Student: What surface does the antibody Fv cover on this target, an SCP2 sterol-binding domain-containing protein from Actinomycetes? These are the sequences.

Target: MTTKPAADEMFRFIGSTFEAARSDEAILAKMKGLQGTMKVITTDPDGVLIIDMATQEAREGSAEEEADATLRMSTTAANLFWQGELNLLASMTRGLVRVQGKKSLIVRVLPIATKLFPLYVQTVTDAGREDLLVEKPSPASA

Starting design: VH: QVQLVQSGAEVKKPGASVKVSCETSGYISRSDYISWVRQAPGHGLEWMGWIALYDGNTNYAQKLQGRVTMTTDTSTSTAYMELRSLRSDDTAVYYCARNMNGINAGAYWGQGTLVTVSS VL: DIQMTQSPSSVSASVGDRVTITCRASQGIDYQLAWFQHKPGKAPKLLIYAALNLQSGVPSRFSGSGSGTDFTLTISSLQPEDFATYYCQQSYIPPYTFGQGTRLEIK

A model of the two together, with the target as the first chain:
């Protein structure tokens, strides 16, 4: 099944998400004062993303690049996380997401990341890739 | 914004069963689950188990294994907790709590359901 | 099972005081700890999640710290509405156990 993004799509979707976040004064204010870089290594397909909290940017990087924290997960897990459909802390305990380095950075940015989930969904929607979004369960009165 | 509304208080005899409902509102993600927590008079909070809202997967406290069943009805957005073979020490206020995406804790709680088990 | 031990069991303090409550896990739980406030007749209220993060709508006088096995809830300037019982809960490995509670009383 092709329900996972290509590596270059992940870079674009997450990059555009941070671009939208920088244009939102309330979200930007919550990110102010954060420091550090996170490296996200995805598999199947493979990719490396660098997220810089000081500049609020996300870009393609290399696996050898230094970062304060490194997260390893599948591309499917990354796509679910950015939609708000993956419990990150539980996934770390279960080994689905592996973390090296400064774990406190991950914990501190998590509440901010949850504010970004609607922006990611909108970015994916605007790109015409609704096939990547989780189908919402509907209550009977929906 | 998310609300959890529980069924009303119940009085039961030892050996009976009770089924408490918990209706929740709002979007349900793959990472959401309902935890059930109880508090007996004079005691602290006790975790009973959880049920994943997306797929109905459950995890029960070992001391309750065999006596508890948690289910969901997605058409009504309602979770249920059934406790069987009731004893007097099952007298407690029973809470449901919703663990939301990105928050690994009960962010929203029902109002509680008093279950009294007496002869 | 992971045992969660709170200290003290109770504390009496005055409005304006700084209060600390500790919670110790019997094994490492990383940051997977939450703090709750519970008042009689009301549902528990989430204060702190993931050990460090203040829940939306909770006053900034509440803060959490710690990781691994040792955790602290701090109320920087106690208010009359803060008298309650406080619980920690781990969410690292089921069963997701609570501490035994700390009763905070206002003098």
């Amino acid at each position: 099944m092709t329900t996972k993004p290509a590596a270059d799509e992940m870079f674009r979707f997450i990059g555009s998400t941070f671009e939208a976040a920088r244009s939102d004064e309330a979200i930007l204010a919550k990110m102010k004062g954060l420091q550090g870089t996170m490296k996200v290594i995805t598999t199947d397909p493979d990719g490396v993303l660098i997220i810089d909290m000081a500049t609020q940017e996300a870009r393609e990087g290399s696996a050898e690049e230094e970062a304060d924290a490194t997260l390893r997960m599948s591309t499917t897990a990354a796509n679910l996380f950015w939609q708000g459909e993956l419990n990150l802390l539980a996934s770390m305990t279960r080994g689905l997401v592996r973390v090296q380095g400064k774990k406190s950075l991950i914990v501190r940015v998590l509440p901010i990341a949850t504010k970004l989930f609607p922006l990611y969904v909108q970015t994916v929607t605007d790109a015409g890739r609704e096939d990547l979004l989780v189908e919402k369960p509907s209550p009977a009165s929906a | 914004q998310v609300q959890l509304v529980q069924s009303g208080a119940e009085v039961k005899k030892p050996g009976a069963s009770v089924k408490v409902s918990c209706e929740t509102s709002g979007y349900i993600s793959r990472s959401d689950y309902i935890s059930w927590v109880r508090q007996a008079p004079g005691h602290g909070l006790e975790w009973m188990g959880w049920i994943a809202l997306y797929d109905g997967n459950t995890n029960y406290a070992q001391k309750l294994q065999g006596r508890v069943t948690m289910t969901t009805d997605t058409s009504t957005s309602t979770a249920y907790m059934e406790l069987r073979s009731l004893r007097s020490d099952d007298t407690a206020v029973y809470y449901c709590a919703r663990n939301m995406n990105g928050i690994n804790a009960g962010a929203y709680w029902g109002q509680g359901t008093l279950v009294t088990v007496s002869s | 099972d992971i045992q969660m031990t709170q200290s003290p069991s109770s504390v009496s303090a005055s409005v304006g005081d700084r209060v600390t409550i500790t919670c110790r896990a019997s094994q490492g739980i990383d940051y997977q700890l939450a703090w709750f406030q519970h008042k009689p007749g009301k549902a528990p209220k989430l204060l702190i999640y993931a050990a460090l993060n203040l829940q939306s709508g909770v006053p900034s006088r509440f803060s959490g710290s710690g990781s691994g096995t040792d955790f602290t809830l701090t109320i920087s300037s106690l208010q009359p509405e803060d008298f309650a019982t406080y619980y920690c809960q781990q969410s690292y490995i089921p069963p997701y156990t609570f501490g035994q509670g700390t009763r905070l009383e206002i003098k």

Tutor: The heavy chain covers the target loop from G84 to N87, including acidic E85. The light chain lies against helical residues, among them L89, T93, K103, V107 and P111. Numbering runs sequentially along each chain. All structures and binding effects here are computed predictions, not measurements.

Student: With the starting design as the template, what does heavy-chain I28L/N101D/N104G with light-chain D30I do?

Tutor: Computed binding goes down sharply, and the complex has no reliable placement. In the template, heavy-chain N101 hydrogen-bonds to the target's G84 backbone, N104 bonds to N87, and I28 grazes P137. Light-chain D30 forms a salt bridge with K103. The swaps remove polar groups and may put an acid near E85, but no single one can be blamed.

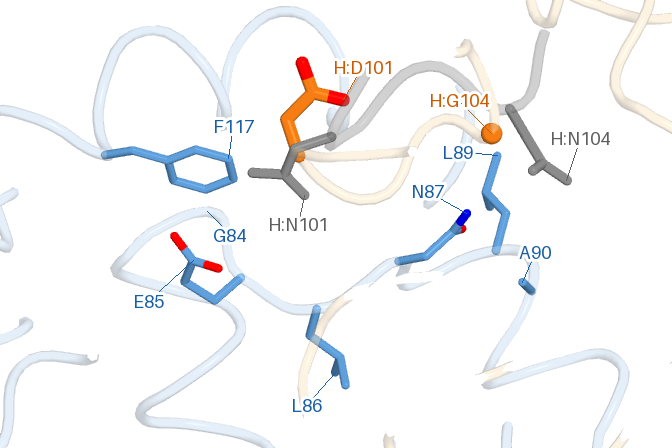
Heavy-chain N101D/N104G near target G84, E85 and N87, with old side chains gray, new ones orange and target residues blue. Dashes in these pictures mark polar contacts in a single prediction; the text follows the consensus of the predictions, so the two can differ.

Student: What about heavy-chain S29K, in CDR-H1?

Tutor: It is a much poorer predicted binder. Serine only brushes target G84 and E85, whereas lysine forms a salt bridge with E85. However, the antibody shifts, and heavy-chain N101 and N104 lose their hydrogen bonds. New contacts elsewhere apparently do not repay the rearrangement.

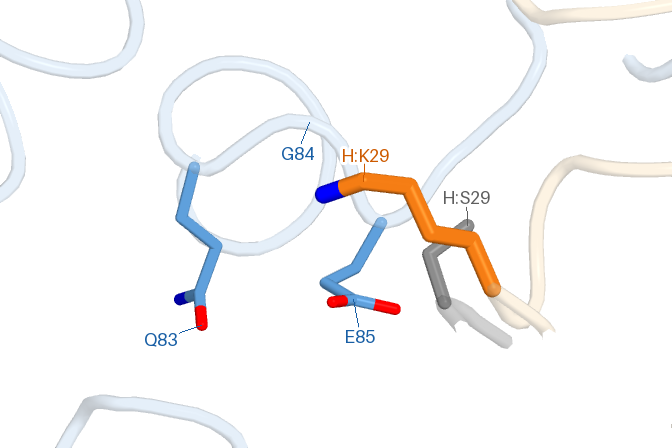
Heavy-chain S29K beside target Q83, G84 and E85.

Student: And light-chain Y49L, in the framework?

Tutor: That is computed to be unfavorable. Both residues rest against target P111, but the pose moves and heavy-chain contacts reshuffle, with R30 leaving V134. Aromatic rings stack well on proline, so tyrosine may seat the antibody better.

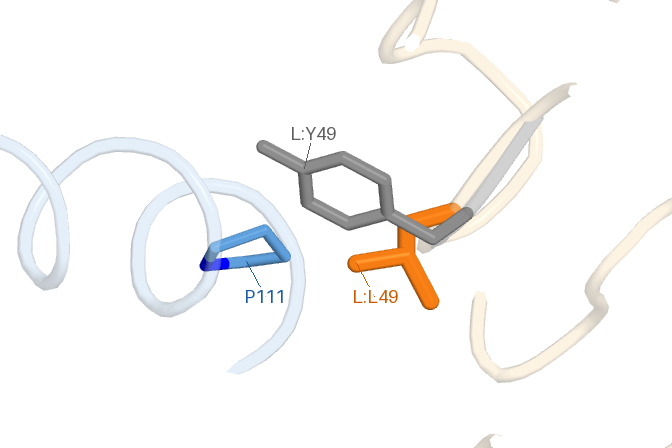
Light-chain Y49L at target P111, with the old binder overlaid on the new pose.

Student: How does heavy-chain Y27F fare?

Tutor: It is predicted to be harmless, with no real gain, so the template stays. This CDR-H1 tyrosine hydrogen-bonds to target E85 and touches K136, while phenylalanine merely skims P137. Heavy-chain N101 also loses contact with G84. Neither hydrogen bond seems essential here.

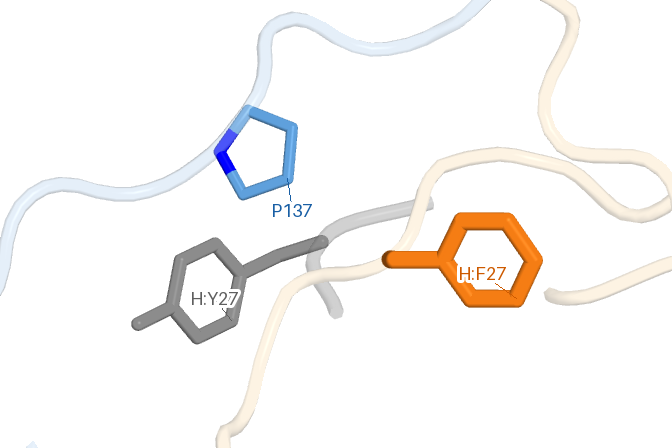
Heavy-chain Y27F near target P137, with the old binder overlaid on the new pose.

Student: What happens with heavy-chain N101S, in CDR-H3?

Tutor: Computed binding is about the same, and the swap is not kept. The shorter serine gives up the bond to target G84, only grazing it and F117. Heavy-chain N104 loses its bond to N87, while I103 gains contact with L110, which may compensate.

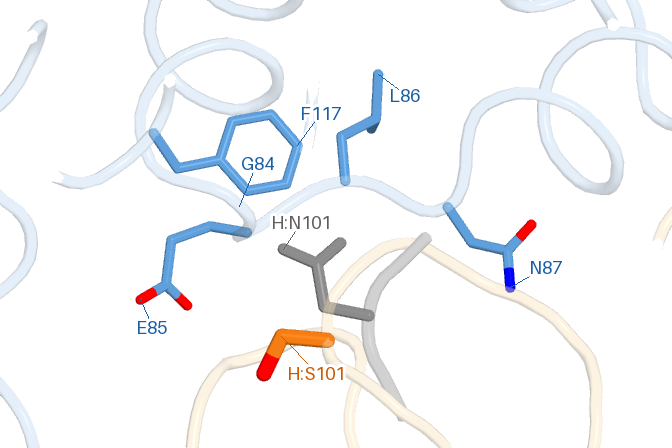
Heavy-chain N101S near target G84, E85 and F117.

Student: And light-chain Y92W, in CDR-L3?

Tutor: This design is expected to be a far weaker binder. Tyrosine lies against target T93, but with tryptophan the antibody cannot be placed with confidence. The wider ring may not fit, though there are no dependable contacts to show it.

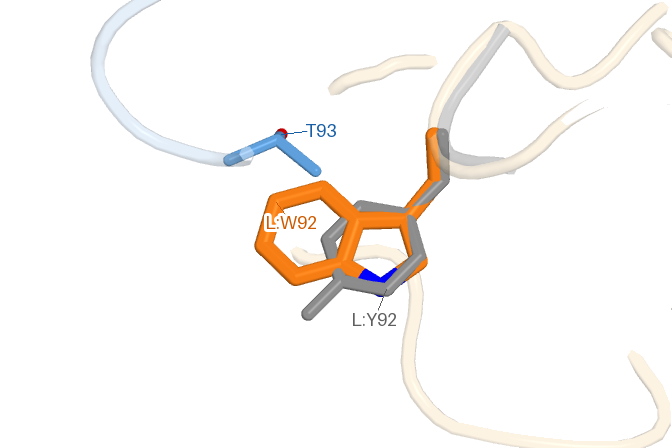
Light-chain Y92W by target T93, with the variant overlaid on the earlier design's pose.

Student: What does heavy-chain R30E do?

Tutor: It is predicted to be harmful. This CDR-H1 position keeps its backbone hydrogen bond to target E85 and its contact with V134, but now holds a negative charge close to E85. Repulsion between the acids is the likely cost.

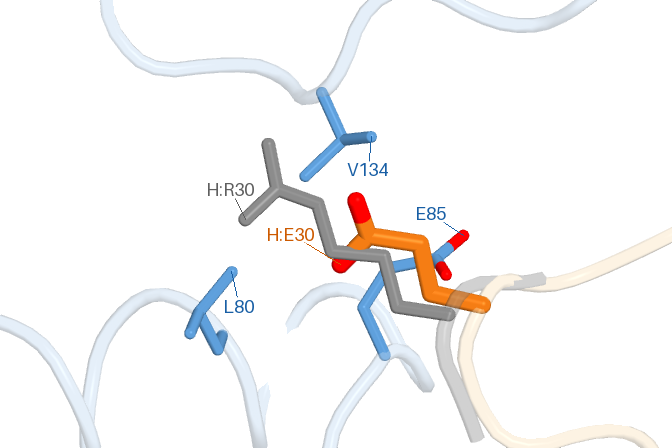
Heavy-chain R30E near target L80, E85 and V134.

Student: What about heavy-chain N101R?

Tutor: Computed binding goes up, and this becomes the template. Asparagine bonds to the target's G84 backbone; arginine bonds to the backbones of both Q83 and G84 and forms a salt bridge with E85. Its long, positive side chain appears to suit those carbonyls and the acid, despite target K136 nearby. Heavy-chain S31 also gains a bond to G84 and I103 meets L110 and T114, while N104 lets go of N87.

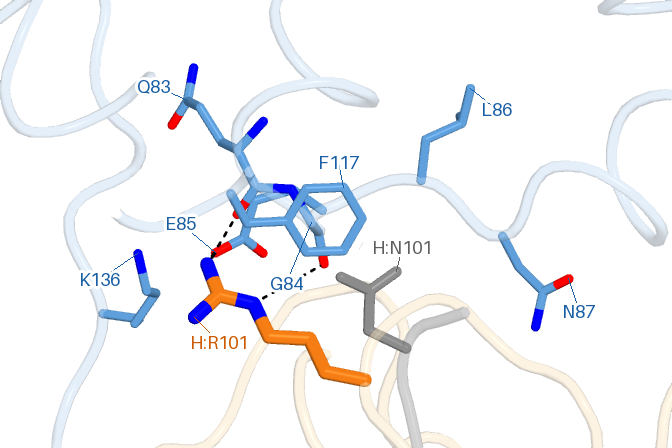
Heavy-chain N101R among target Q83, G84, E85 and K136.

Student: On that template, how does heavy-chain G26D/S31I/Y54I/R101K do?

Tutor: It is a poorer predicted binder. Lysine forms salt bridges with target E85 and E135 but lacks arginine's bonds to the Q83 and G84 backbones. I31 loses serine's bond to G84, I54 loses tyrosine's faint touch on E135, and position 26 makes no lasting contact either way. Heavy-chain Y27 and R30 also lose their bonds to E85. Positive charge alone may not suffice, but the swaps cannot be separated.

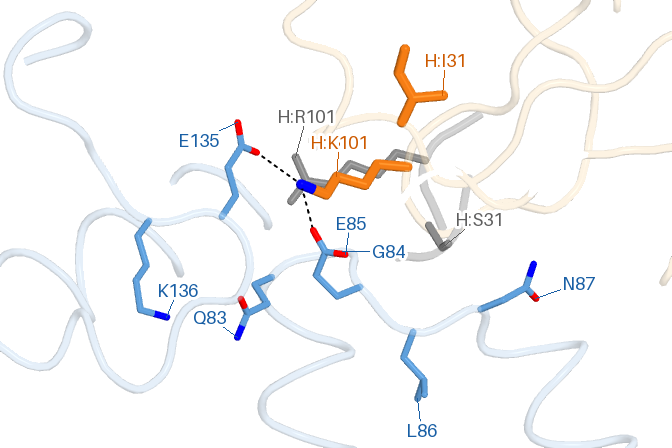
Heavy-chain R101K and S31I near target Q83, G84, E85 and E135.

Student: And light-chain Q32E, in CDR-L1?

Tutor: The swap is computed to be unfavorable. Glutamate still lies against target L89 but loses glutamine's hydrogen bond to T93. Trading an amide that can donate a bond for a charge beside leucine plausibly costs more than heavy-chain R101 gains from a new salt bridge with E135.

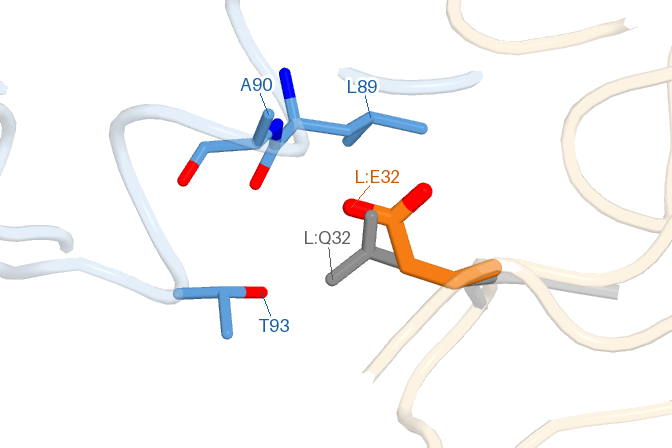
Light-chain Q32E beside target L89, A90 and T93.

Student: What comes of heavy-chain I103Y, in CDR-H3?

Tutor: Computed binding goes down steeply. Tyrosine keeps isoleucine's contacts with target L110 and T114, adds P111, and hydrogen-bonds to the L110 backbone. Heavy-chain N104 regains N87, but R101 loses its bonds to Q83 and G84 and its salt bridge with E85. Satisfying the tyrosine may pull CDR-H3 away from a more valuable hold.

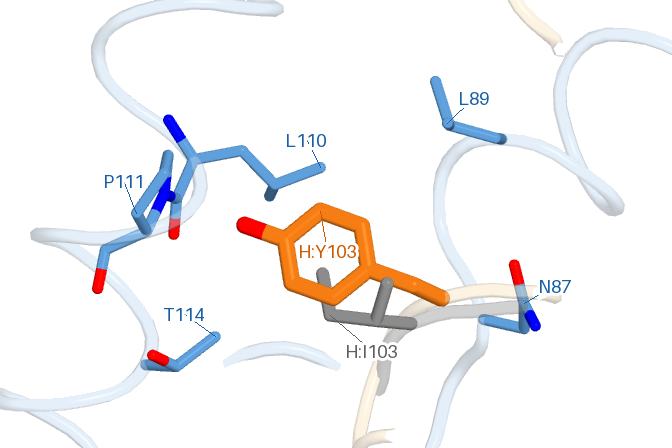
Heavy-chain I103Y against target L110, P111 and T114.

Student: And heavy-chain S31T, in CDR-H1?

Tutor: It is predicted to be helpful and joins N101R in the template. Serine's bond to the target's G84 backbone gives way to close contact with E85, L86 and N87. Threonine's extra methyl probably fills space along the loop while the side chain stays small and polar.

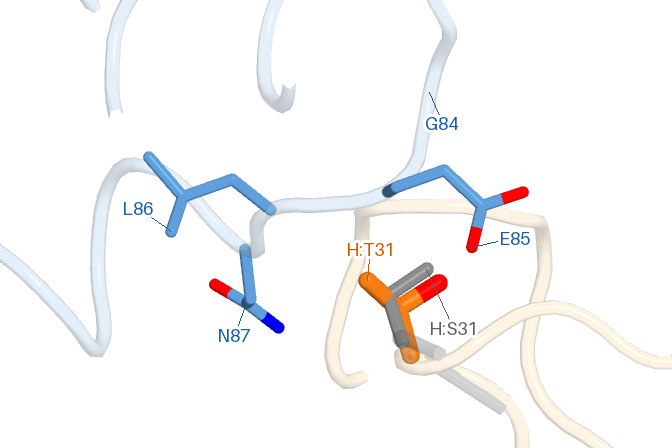
Heavy-chain S31T along target E85, L86 and N87.

Student: What about heavy-chain G102S, in CDR-H3?

Tutor: That design is expected to be a much weaker binder. Glycine sits lightly against target G84 and L86 through L88, whereas serine skims L89, L110 and T114 in a shifted pose. Heavy-chain R101 loses its bond to Q83. The loop may need glycine's compactness or backbone flexibility here.

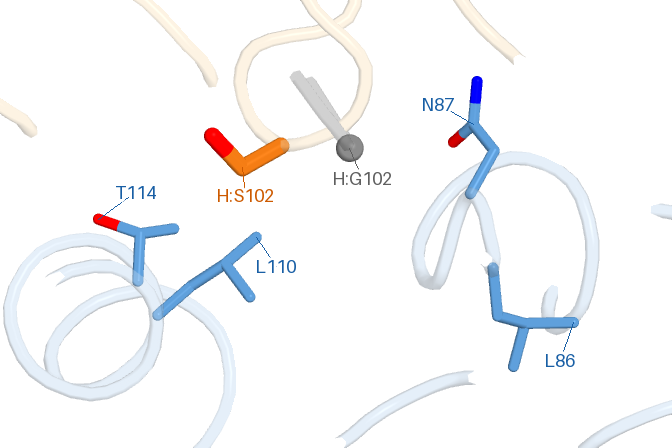
Heavy-chain G102S near target L86, N87, L110 and T114.

Student: How does heavy-chain I103F with light-chain Q32E/Y92R/Y96W fare?

Tutor: It is a better predicted binder, and all these swaps are kept. Heavy-chain F103 contacts target L110 and T114, where isoleucine in this template meets only T114. Unlike tyrosine, it has no hydroxyl to satisfy, and R101 holds its bonds. Light-chain E32 again touches L89 without bonding to T93, R92 takes over tyrosine's contact with T93, and position 96 has no stable target contact before or after. Phenylalanine's nonpolar fit is a plausible contributor, but no swap can take the credit, and Q32E alone is predicted to be harmful.

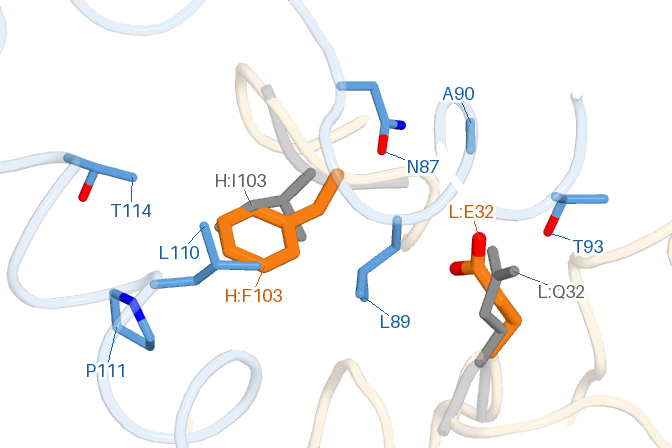
Heavy-chain I103F and light-chain Q32E near target L89, T93, L110 and T114.

Student: Which design is best overall?

Tutor: That last one, carrying heavy-chain S31T/N101R/I103F and light-chain Q32E/Y92R/Y96W. It is a far better predicted binder than the start, with a confidently modelled interface.

Final design: VH: QVQLVQSGAEVKKPGASVKVSCETSGYISRTDYISWVRQAPGHGLEWMGWIALYDGNTNYAQKLQGRVTMTTDTSTSTAYMELRSLRSDDTAVYYCARNMRGFNAGAYWGQGTLVTVSS VL: DIQMTQSPSSVSASVGDRVTITCRASQGIDYELAWFQHKPGKAPKLLIYAALNLQSGVPSRFSGSGSGTDFTLTISSLQPEDFATYYCQQSRIPPWTFGQGTRLEIK

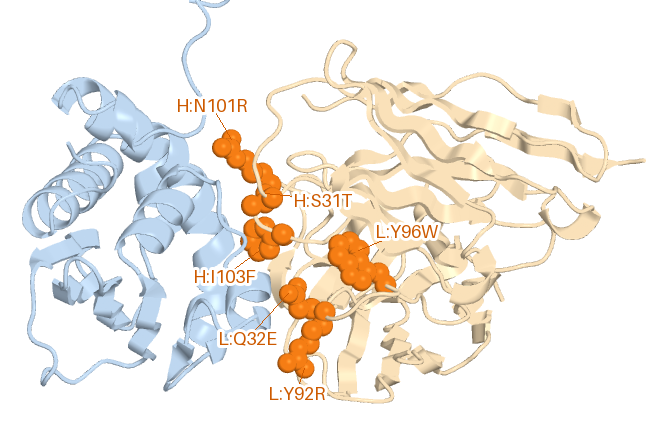
The final complex, with the target pale blue, the binder pale orange and side chains that differ from the start as orange spheres.

Student: So what does this target want from a binder?

Tutor: The predictions favor a close hold on the target loop around G84 and E85. In the heavy chain, that means arginine at 101 for the backbone carbonyls and the acid, threonine at 31 along the loop, glycine at 102, and arginine over glutamate at 30. A nonpolar residue at 103 covers target L110 and T114, while the hydroxyl of heavy-chain Y27 seems optional.

In the light chain, they favor tyrosine over leucine at 49, against target P111. The best design also retains D30 paired with K103, and Y31, L52 and N53 around V107, though none of these is tested alone. E32, R92 and W96 are supported only together with heavy-chain F103.

The predictions argue against an acid beside E85, tryptophan at light-chain 92, and lysine at 29 or tyrosine at 103 in the heavy chain. A new salt bridge or hydrogen bond can come with weaker computed binding when it unsettles the rest of the interface.